User: The target is a FabA/FabZ beta-hydroxyacyl-(acyl-carrier-protein) dehydratase from Sporocytophaga, possibly one domain of it, and the binder is a nanobody.

Target sequence: MLQEKNFYKVQAVEPVTEGSLKVRVELNEKHKIFEGHFPGNPVVPGVCMVQMIKEMLSSVLEKELTLVTGDNLKFMNIVNPEVNKFLDFDINYKQLEDSVIKVNNTIFFEDKVFFKFSGTFK

Starting nanobody: QVQLQESGGGLVQAGGSLRLSCAASGYVSIINKTGWYRQAPGKEREFVAAINIVNGIDYADSVKGRFTISRDNAKNTVYLQMNSLKPEDTAVYYCAAKELGGRRYGYWGQGTQVTVSS

In silico complex, binder last:
């Protein structure tokens, strides 16, 4: 769990409408992941962004979720935790059959979009 | 910094009703789940009911069908409607809140006394 390892801290969570929520986080630029990814040039890995989406949704729904499909991942801008310390997650989700949850997410801050993800969890 | 303030406790006859309120203030934007615990003299604190920000609701078996939890987001307030009260419901009722991603309730109110006379 990235949250338990102090990779990020939740600063706000807001339900917008049914199946839609916003979460703001603060990244920890001193996290050991950034020593390896990449020395002298920290970048949030795409796998960590998907993992954060999973952790947020699992916590809000109070379900242990596992990624089933990553249908579309779009990298718009690099997230450098030393410069892009805060991120907003716009999470839209829908429960489908067999406990499958379809998710569309945008990670951004102010006017800058970093990452878009669509996929499914269960 | 989240502060929780309970209200609505009191003395009521068995079979009666009370509505408890838990008003949250401070940095309320981090709260995912708010609920109620109760503690009778000489007993351990026990779970009563909780509601999360997407309206997932849990009840203890002992209160199902008699108690209803609800949330008013505009007022940052969670309510516990307690109907068909029994002497066994007599306790101090505590409001508690959990942050998103928290494993346990980190914020607690001071408690409000509910006394159900036979």
């Amino acid at each position: 769990m990235l949250q338990e390892k102090n990779f990020y801290k939740v600063q706000a969570v807001e339900p917008v409408t049914e199946g839609s929520l916003k979460v703001r986080v603060e990244l920890n630029e001193k996290h050991k992941i950034f020593e390896g990814h990449f020395p002298g040039n920290p970048v949030v890995p795409g796998v960590c962004m998907v993992q954060m989406i999973k952790e947020m949704l699992s916590s809000v729904l109070e379900k242990e979720l596992t990624l089933v499909t990553g249908d579309n991942l779009k990298f718009m801008n690099i997230v450098n935790p030393e410069v892009n310390k805060f991120l907003d997650f716009d999470i839209n989700y829908k429960q489908l059959e067999d406990s499958v949850i379809k998710v569309n997410n945008t990670i951004f801050f102010e006017d800058k979009v970093f990452f878009k993800f669509s996929g499914t969890f269960k | 910094q989240v502060q929780l303030q309970e209200s609505g406790g009191g003395l009521v006859q068995a079979g009666g009703s009370l509505r408890l309120s838990c008003a949250a203030s401070g940095y309320v934007s981090i709260i995912n789940k708010t609920g109620w615990y109760r503690q009778a003299p000489g007993k351990e604190r026990e779970f009563v009911a909780a509601i999360n920000i997407v309206n997932g609701i849990d009840y203890a078996d002992s209160v199902k069908g008699r108690f209803t939890i609800s949330r008013d987001n505009a007022k940052n307030t969670v309510y516990l409607q307690m109907n068909s009260l029994k002497p066994e419901d007599t306790a101090v009722y505590y409001c508690a809140a959990k942050e998103l991603g928290g494993r346990r309730y980190g914020y607690w109110g001071q408690g409000t006394q509910v006394t159900v006379s036979s």

What is the site like?

Reply: It spans target strands carrying Val10, Val13, Pro15 and Val23 and a helix carrying Ser59 and Val60, with acidic Glu4 and Glu62 also taking part. All structures here are generated by modelling, and their binding effects are predicted, not measured. Numbering runs sequentially along each chain, without an antibody scheme.

User: The first round makes two nanobody mutations, p.Ile30Thr and p.Lys33Arg. Should they be avoided?

Reply: Not necessarily; they are predicted to be about neutral. In CDR1, Thr30 rests against target Gln11 as isoleucine does, and Arg33 preserves the positive charge that pairs with target Glu62. The starting design remains the parent, the best so far, on which new mutations are made.

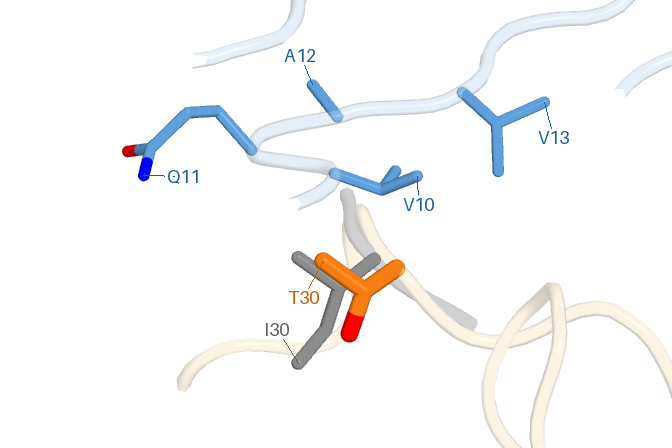
Binder p.Ile30Thr beside target Val10 to Val13, with the old side chain gray, the new one orange and target residues blue. Each close-up shows one of several predicted models, with close polar atoms joined by dashes; a bond that most other predictions lack is treated as absent in the text.

User: Do p.Tyr27Thr and p.Ile30Gln compromise binding relative to the parent?

Reply: Yes, predicted binding is weaker, so neither is kept. Binder Tyr27 lies against target Gln11 and hydrogen-bonds to its backbone, whereas the shorter threonine makes no lasting contact. Binder Gln30 only grazes that strand. Either mutation, or both, could be responsible.

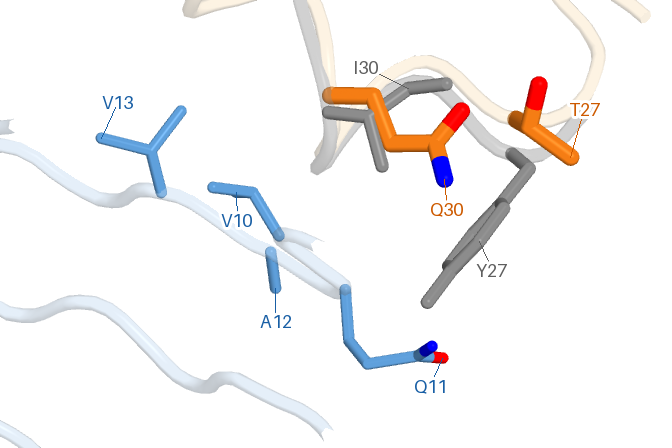
Binder p.Tyr27Thr and p.Ile30Gln near target Val10, Gln11, Ala12 and Val13.

User: Explain how p.Arg103Lys changes binding.

Reply: It leaves predicted binding about as is. Either side chain forms a salt bridge from CDR3 to target Glu4, suggesting that charge matters more here than shape. The parent stays.

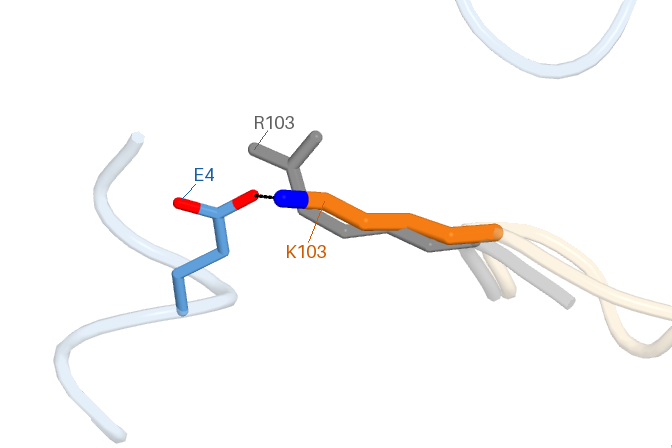
Binder p.Arg103Lys with target Glu4.

User: What happens to binding in the variant with p.Tyr27Arg and p.Arg104Glu?

Reply: It likely goes up, and this becomes the parent. The contacts don't explain why. Binder Arg27 gives up tyrosine's hydrogen bond and only brushes target Val10 and Gln11, while CDR3 position 104 has no stable target contact before or after.

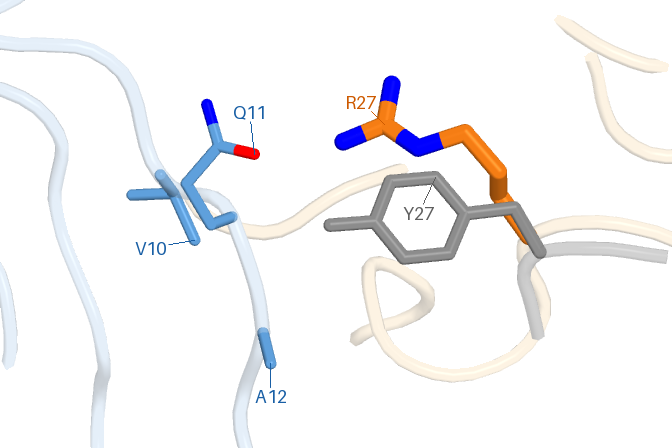
Binder p.Tyr27Arg beside target Val10, Gln11 and Ala12.

User: Do p.Asp58Ser and p.Gly101Asp cost us anything in binding?

Reply: Yes, a large loss is predicted, and both are dropped. In CDR2, Ser58 removes a negative charge near target Glu62, which would ordinarily seem helpful. In CDR3, Asp101 trades glycine's backbone hydrogen bond with target Ser59 for contact with target Gln3 and Val10, including a bond to the latter's backbone. Binder Leu100 also loses its backbone bond to target Gln3. Disturbing this loop may be the cost, though the round doesn't isolate it.

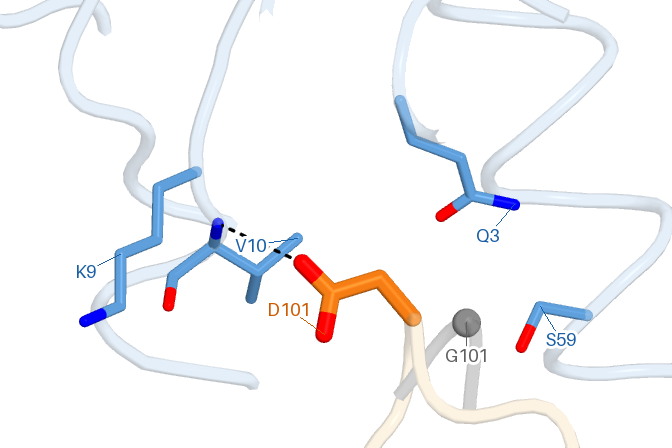
Binder p.Gly101Asp among target Gln3, Lys9, Val10 and Ser59.

User: Can you tell me whether p.Ser29Leu with p.Leu100Asp damages the interface?

Reply: Yes, binding likely suffers badly, so the parent stands. The variant has no reliable modelled placement. In the parent, Ser29 pairs backbones with target Val13, and Leu100 nestles among target Val10, Val13, Val23, Ser59 and Val60. Burying a carboxylate among those valines is a plausible problem, since it would shed water without finding a countercharge.

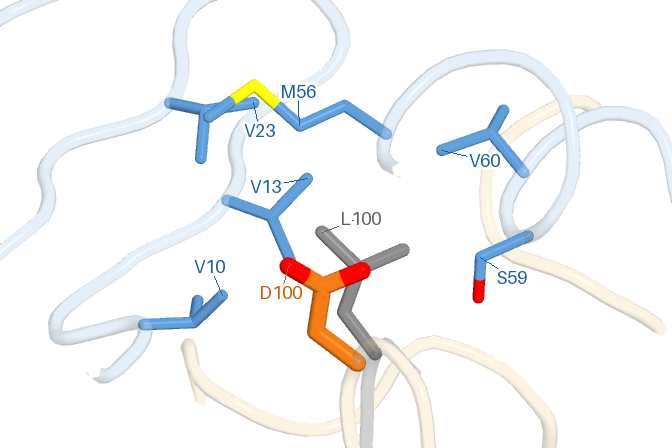
Binder p.Leu100Asp, laid onto the parent's pose, with target Val10, Val13, Val23 and Val60.

User: Should p.Lys33Tyr with p.Ile53Val be avoided?

Reply: Yes, predicted binding drops sharply, and the pair is discarded. Binder Tyr33 still touches target Glu62 but cannot form a salt bridge, although binder Lys98 picks one up. In CDR2, the smaller Val53 still meets target Val13 and Pro15. With so much preserved, the contacts don't account for the size of the drop.

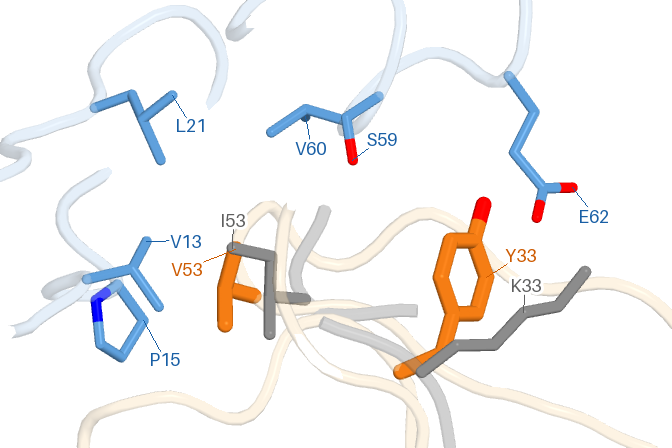
Binder p.Lys33Tyr and p.Ile53Val with target Val13, Pro15 and Glu62.

User: Do p.Ile30Val, p.Leu100Phe and p.Arg103Ile compromise binding relative to the parent?

Reply: Yes, they are expected to weaken it, and none is retained. Binder position 30 barely reaches the target either way. Binder Phe100 extends to target Leu21 and Met56 but loses the backbone bond to target Gln3, while Ile103 in the same loop forfeits the salt bridge to target Glu4. The broader hydrophobic contact may not repay those polar losses.

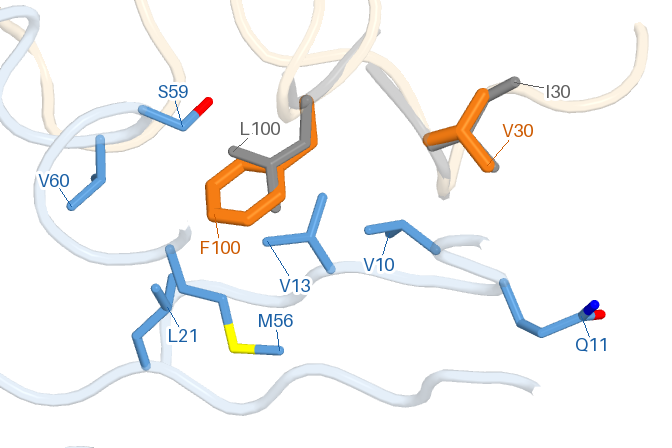
Binder p.Leu100Phe and p.Ile30Val with target Val10, Val13, Leu21 and Met56.

User: Briefly, how does p.Asn32Leu change binding?

Reply: It erodes predicted binding, so the parent is unchanged. In CDR1, Asn32 hydrogen-bonds to the backbone of target Ser59. Leucine's side chain cannot, and instead leans on target Ser59 and Val60, while binder Leu100 loses touch with target Val23. Either loss could outweigh the new packing in this parent.

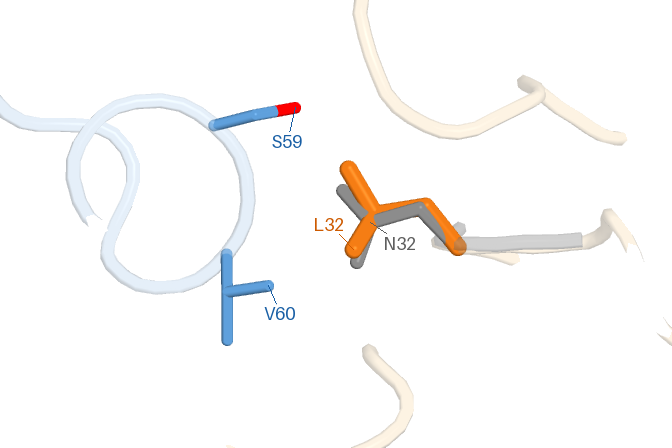
Binder p.Asn32Leu beside target Ser59 and Val60.

User: What happens to binding with p.Ser29Leu and p.Lys33Thr?

Reply: It likely stays put, and so does the parent. Binder Leu29 keeps the backbone bond with target Val13 and contact with target Ala12, and also reaches target Glu14. Binder Thr33 hydrogen-bonds to target Glu62, binder Lys98 takes over the salt bridge, and binder Asp58 is no longer close to that acid. These adjustments may offset the missing lysine.

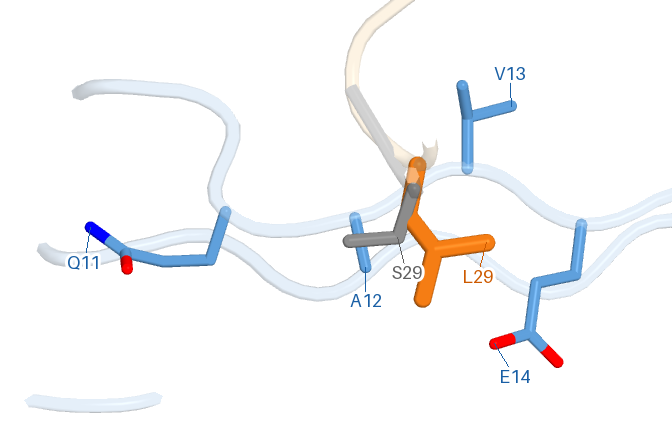
Binder p.Ser29Leu along target Gln11, Ala12, Val13 and Glu14.

User: Do p.Ile53Leu, p.Leu100Tyr and p.Arg103Phe cost us any binding?

Reply: Yes, the computed loss is large, and they are set aside. Binder Leu53 preserves contact with target Val13 and Pro15. Binder Tyr100 gains a hydrogen bond to the backbone of target Met56 but loses its links to target Val23 and Gln3, and binder Phe103 cannot pair with target Glu4. A bulky, polar-tipped ring among the valines and the missing charge may both contribute.

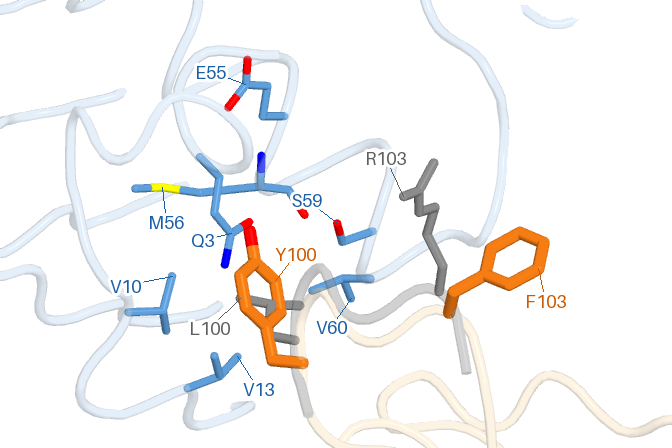
Binder p.Leu100Tyr and p.Arg103Phe with target Gln3, Val10, Val13 and Met56.

User: Would you be able to tell me whether p.Ile31Trp and p.Val54His damage the interface?

Reply: Yes, binding likely suffers greatly, and neither goes forward. In the parent, Ile31 in CDR1 just skims target Val13, and Val54 in CDR2 sits against target Val60. The larger rings might not fit, but the variant's placement is too uncertain to say what they touch.

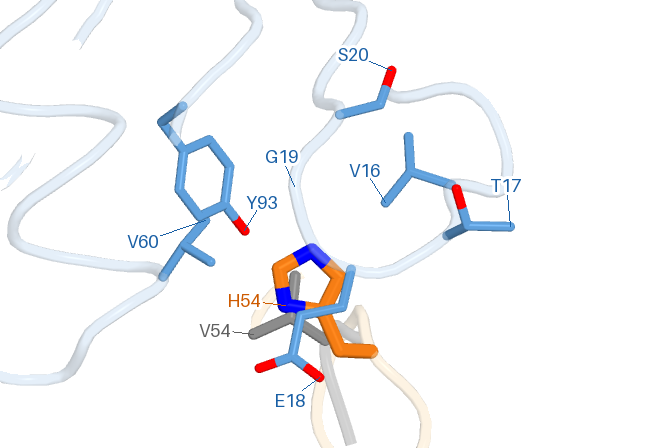
Binder p.Val54His with target Val16 to Ser20, Val60 and Tyr93.

User: Should p.Val28Thr be avoided?

Reply: Not necessarily; the prediction is roughly neutral. Neither side chain at this CDR1 position makes a persistent target contact, which probably explains why swapping a methyl for a hydroxyl matters little. The parent keeps valine.

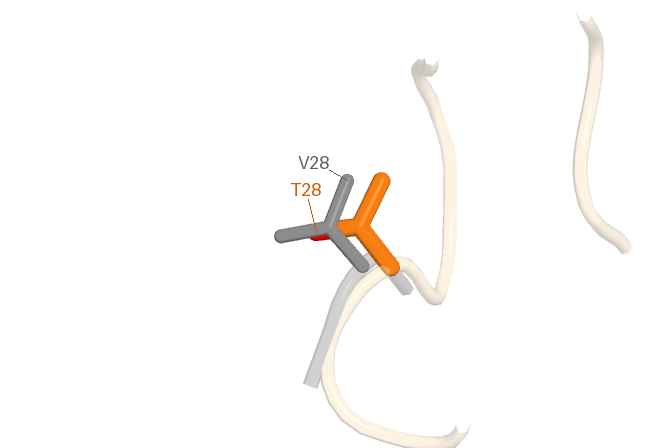
Binder p.Val28Thr, with no target residue near enough to draw.

User: Does p.Val54Ile compromise binding relative to the parent?

Reply: No, it is a predicted improvement and becomes the new parent. Binder Ile54 sits against target Val60 as valine does, and its extra carbon may fill that hydrophobic spot more snugly. That is only an inference, since it gains no new partner and binder Leu100 loses its own contact with target Val60.

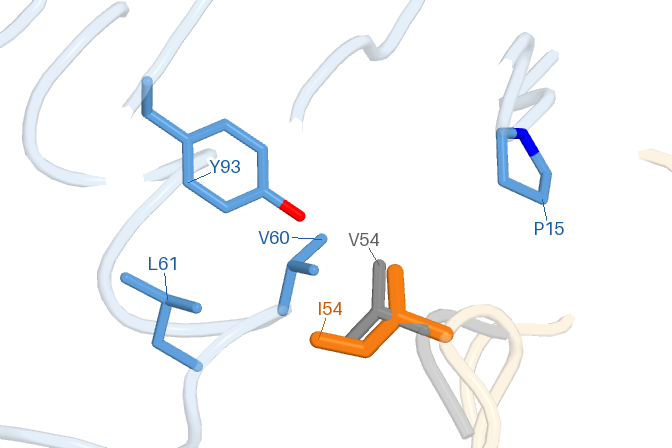
Binder p.Val54Ile among target Pro15, Val60, Leu61 and Tyr93.

User: Explain briefly how p.Asn32Asp, p.Leu100Arg and p.Gly101Phe change binding.

Reply: They erode predicted binding severely and are not adopted. No dependable pose emerges. In the parent, Asn32 and Gly101 both hydrogen-bond with target Ser59, while Leu100 lies among the target's valines. A long, charged arginine seems poorly suited to that nonpolar patch, but the other mutations may share the blame.

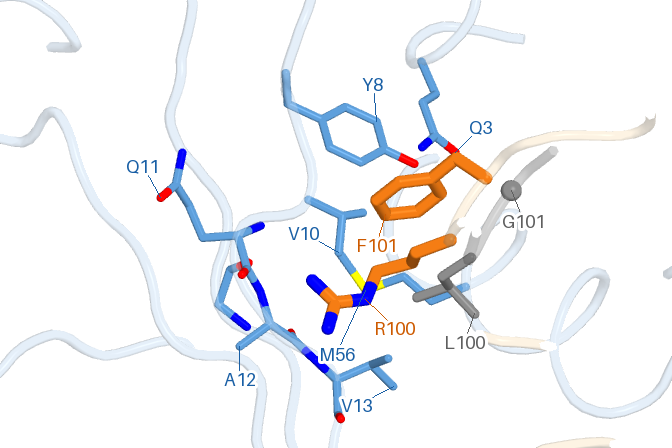
Binder p.Leu100Arg and p.Gly101Phe, laid onto the parent's pose, with target Gln3, Tyr8, Val10 and Val13.

User: What happens to binding with p.Ser29Gly, p.Asn32Leu and p.Gly101Leu?

Reply: It likely goes up, and all three enter the parent. Binder Leu101 keeps the backbone bond to target Ser59 and adds a side chain against target Gln3, Tyr8, Val10 and Glu55. Binder Gly29 lets go of target Gln11 and Ala12 but still pairs backbones with target Val13. Binder Leu32 again trades its hydrogen bond for contact with target Ser59 and Val60. The bonds from binder Asn52 to target Val60 and binder Leu100 to target Gln3 disappear.

Since p.Asn32Leu alone is unfavorable in an earlier parent, the packing of binder Leu101 is a tempting explanation, but no round tests it separately.

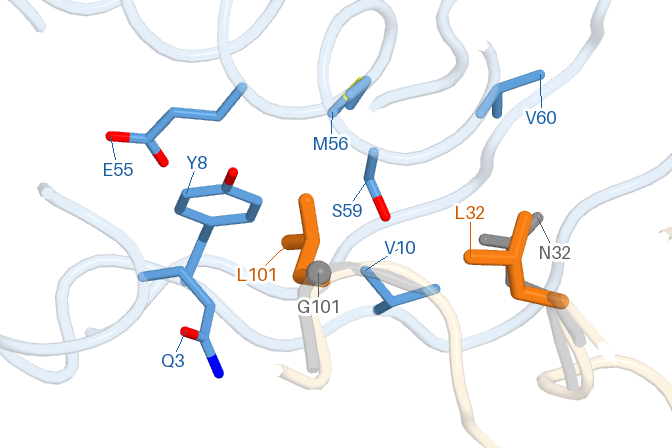
Binder p.Gly101Leu and p.Asn32Leu with target Gln3, Tyr8, Val10, Glu55, Ser59 and Val60.

User: Do p.Lys33Ser, p.Asn52Glu and p.Leu100Pro cost us anything?

Reply: Yes, predicted binding falls steeply, and the parent is retained. The variant cannot be placed with confidence, so any explanation is tentative. The parent's Lys33 and Asn52 both engage target Glu62, and this round removes a positive charge there while adding a negative one. Proline also constrains CDR3 and lacks leucine's reach toward the target's valines.

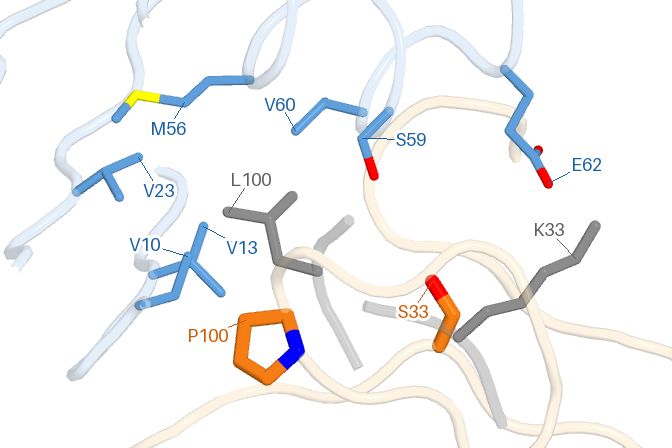
Binder p.Leu100Pro and p.Lys33Ser, laid onto the parent's pose, with target Val10, Val13, Val23 and Glu62.

User: Can you tell me whether p.Leu32Trp and p.Lys33Leu damage the interface?

Reply: Yes, binding likely suffers heavily, so both are left out. Binder Trp32 touches target Leu21 and Val60 but leaves target Ser59. Binder Leu33 makes no stable contact, and target Glu62 loses both its salt bridge and its bond with binder Asn52. Binder Ile54 also comes off target Val60. Apparently it is not enough that binder Ile53 reaches target Glu14, binder Leu100 bonds to target Ser59, and binder Asp58 no longer sits near target Glu62.

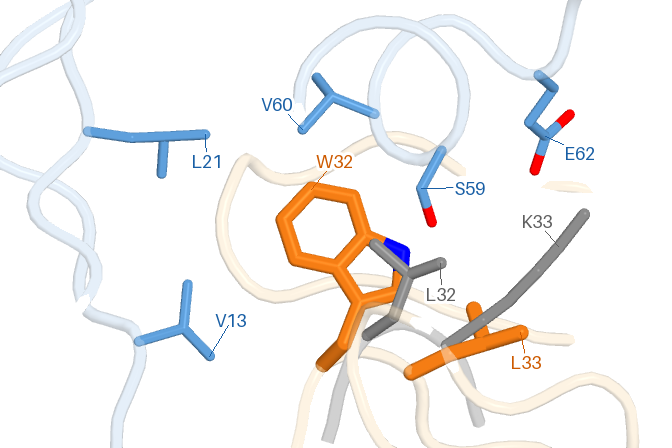
Binder p.Leu32Trp and p.Lys33Leu with target Leu21, Ser59, Val60 and Glu62.

User: Which design comes out best overall?

Reply: The one carrying p.Tyr27Arg, p.Ser29Gly, p.Asn32Leu, p.Val54Ile, p.Gly101Leu and p.Arg104Glu. Its predicted binding is far better than the starting design's, and its interface is modelled with confidence.

Its sequence: QVQLQESGGGLVQAGGSLRLSCAASGRVGIILKTGWYRQAPGKEREFVAAINIINGIDYADSVKGRFTISRDNAKNTVYLQMNSLKPEDTAVYYCAAKELLGREYGYWGQGTQVTVSS

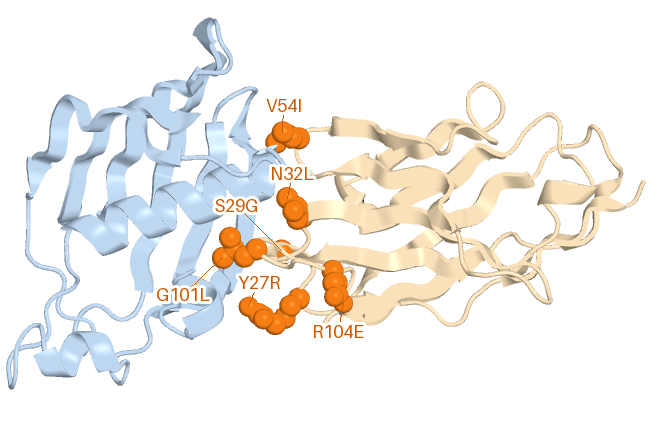
The whole final complex, with the target pale blue, the binder pale orange and side chains that differ from the start as orange spheres.

User: What does this target want from a binder?

Reply: The predictions favor aliphatic side chains over the target's hydrophobic patch. On the binder, that means Leu100 among the target's valines, Leu101 against target Tyr8 and Val10, Ile53 on target Val13 and Pro15, and Ile54 on target Val60. Only the gain from binder Ile54 is isolated, and binder Leu32 is favored only alongside Gly29 and Leu101.

Around that core, they favor partners for the target's acids: binder Lys33 or Arg33, plus Asn52, for target Glu62, and arginine or lysine at binder position 103 for target Glu4. Binder Thr33 appears tolerable when Lys98 supplies the charge. Binder position 29 bonds to target Val13 through its backbone, which serine, leucine and glycine can all do.

The designs they disfavor put charge, an aromatic ring or proline at binder position 100, hydrophobic residues at 33 or 103, aspartate at 101, or bulky rings at 31, 32 or 54. Each of those comes with other mutations, so the warnings apply most firmly to the combinations tried.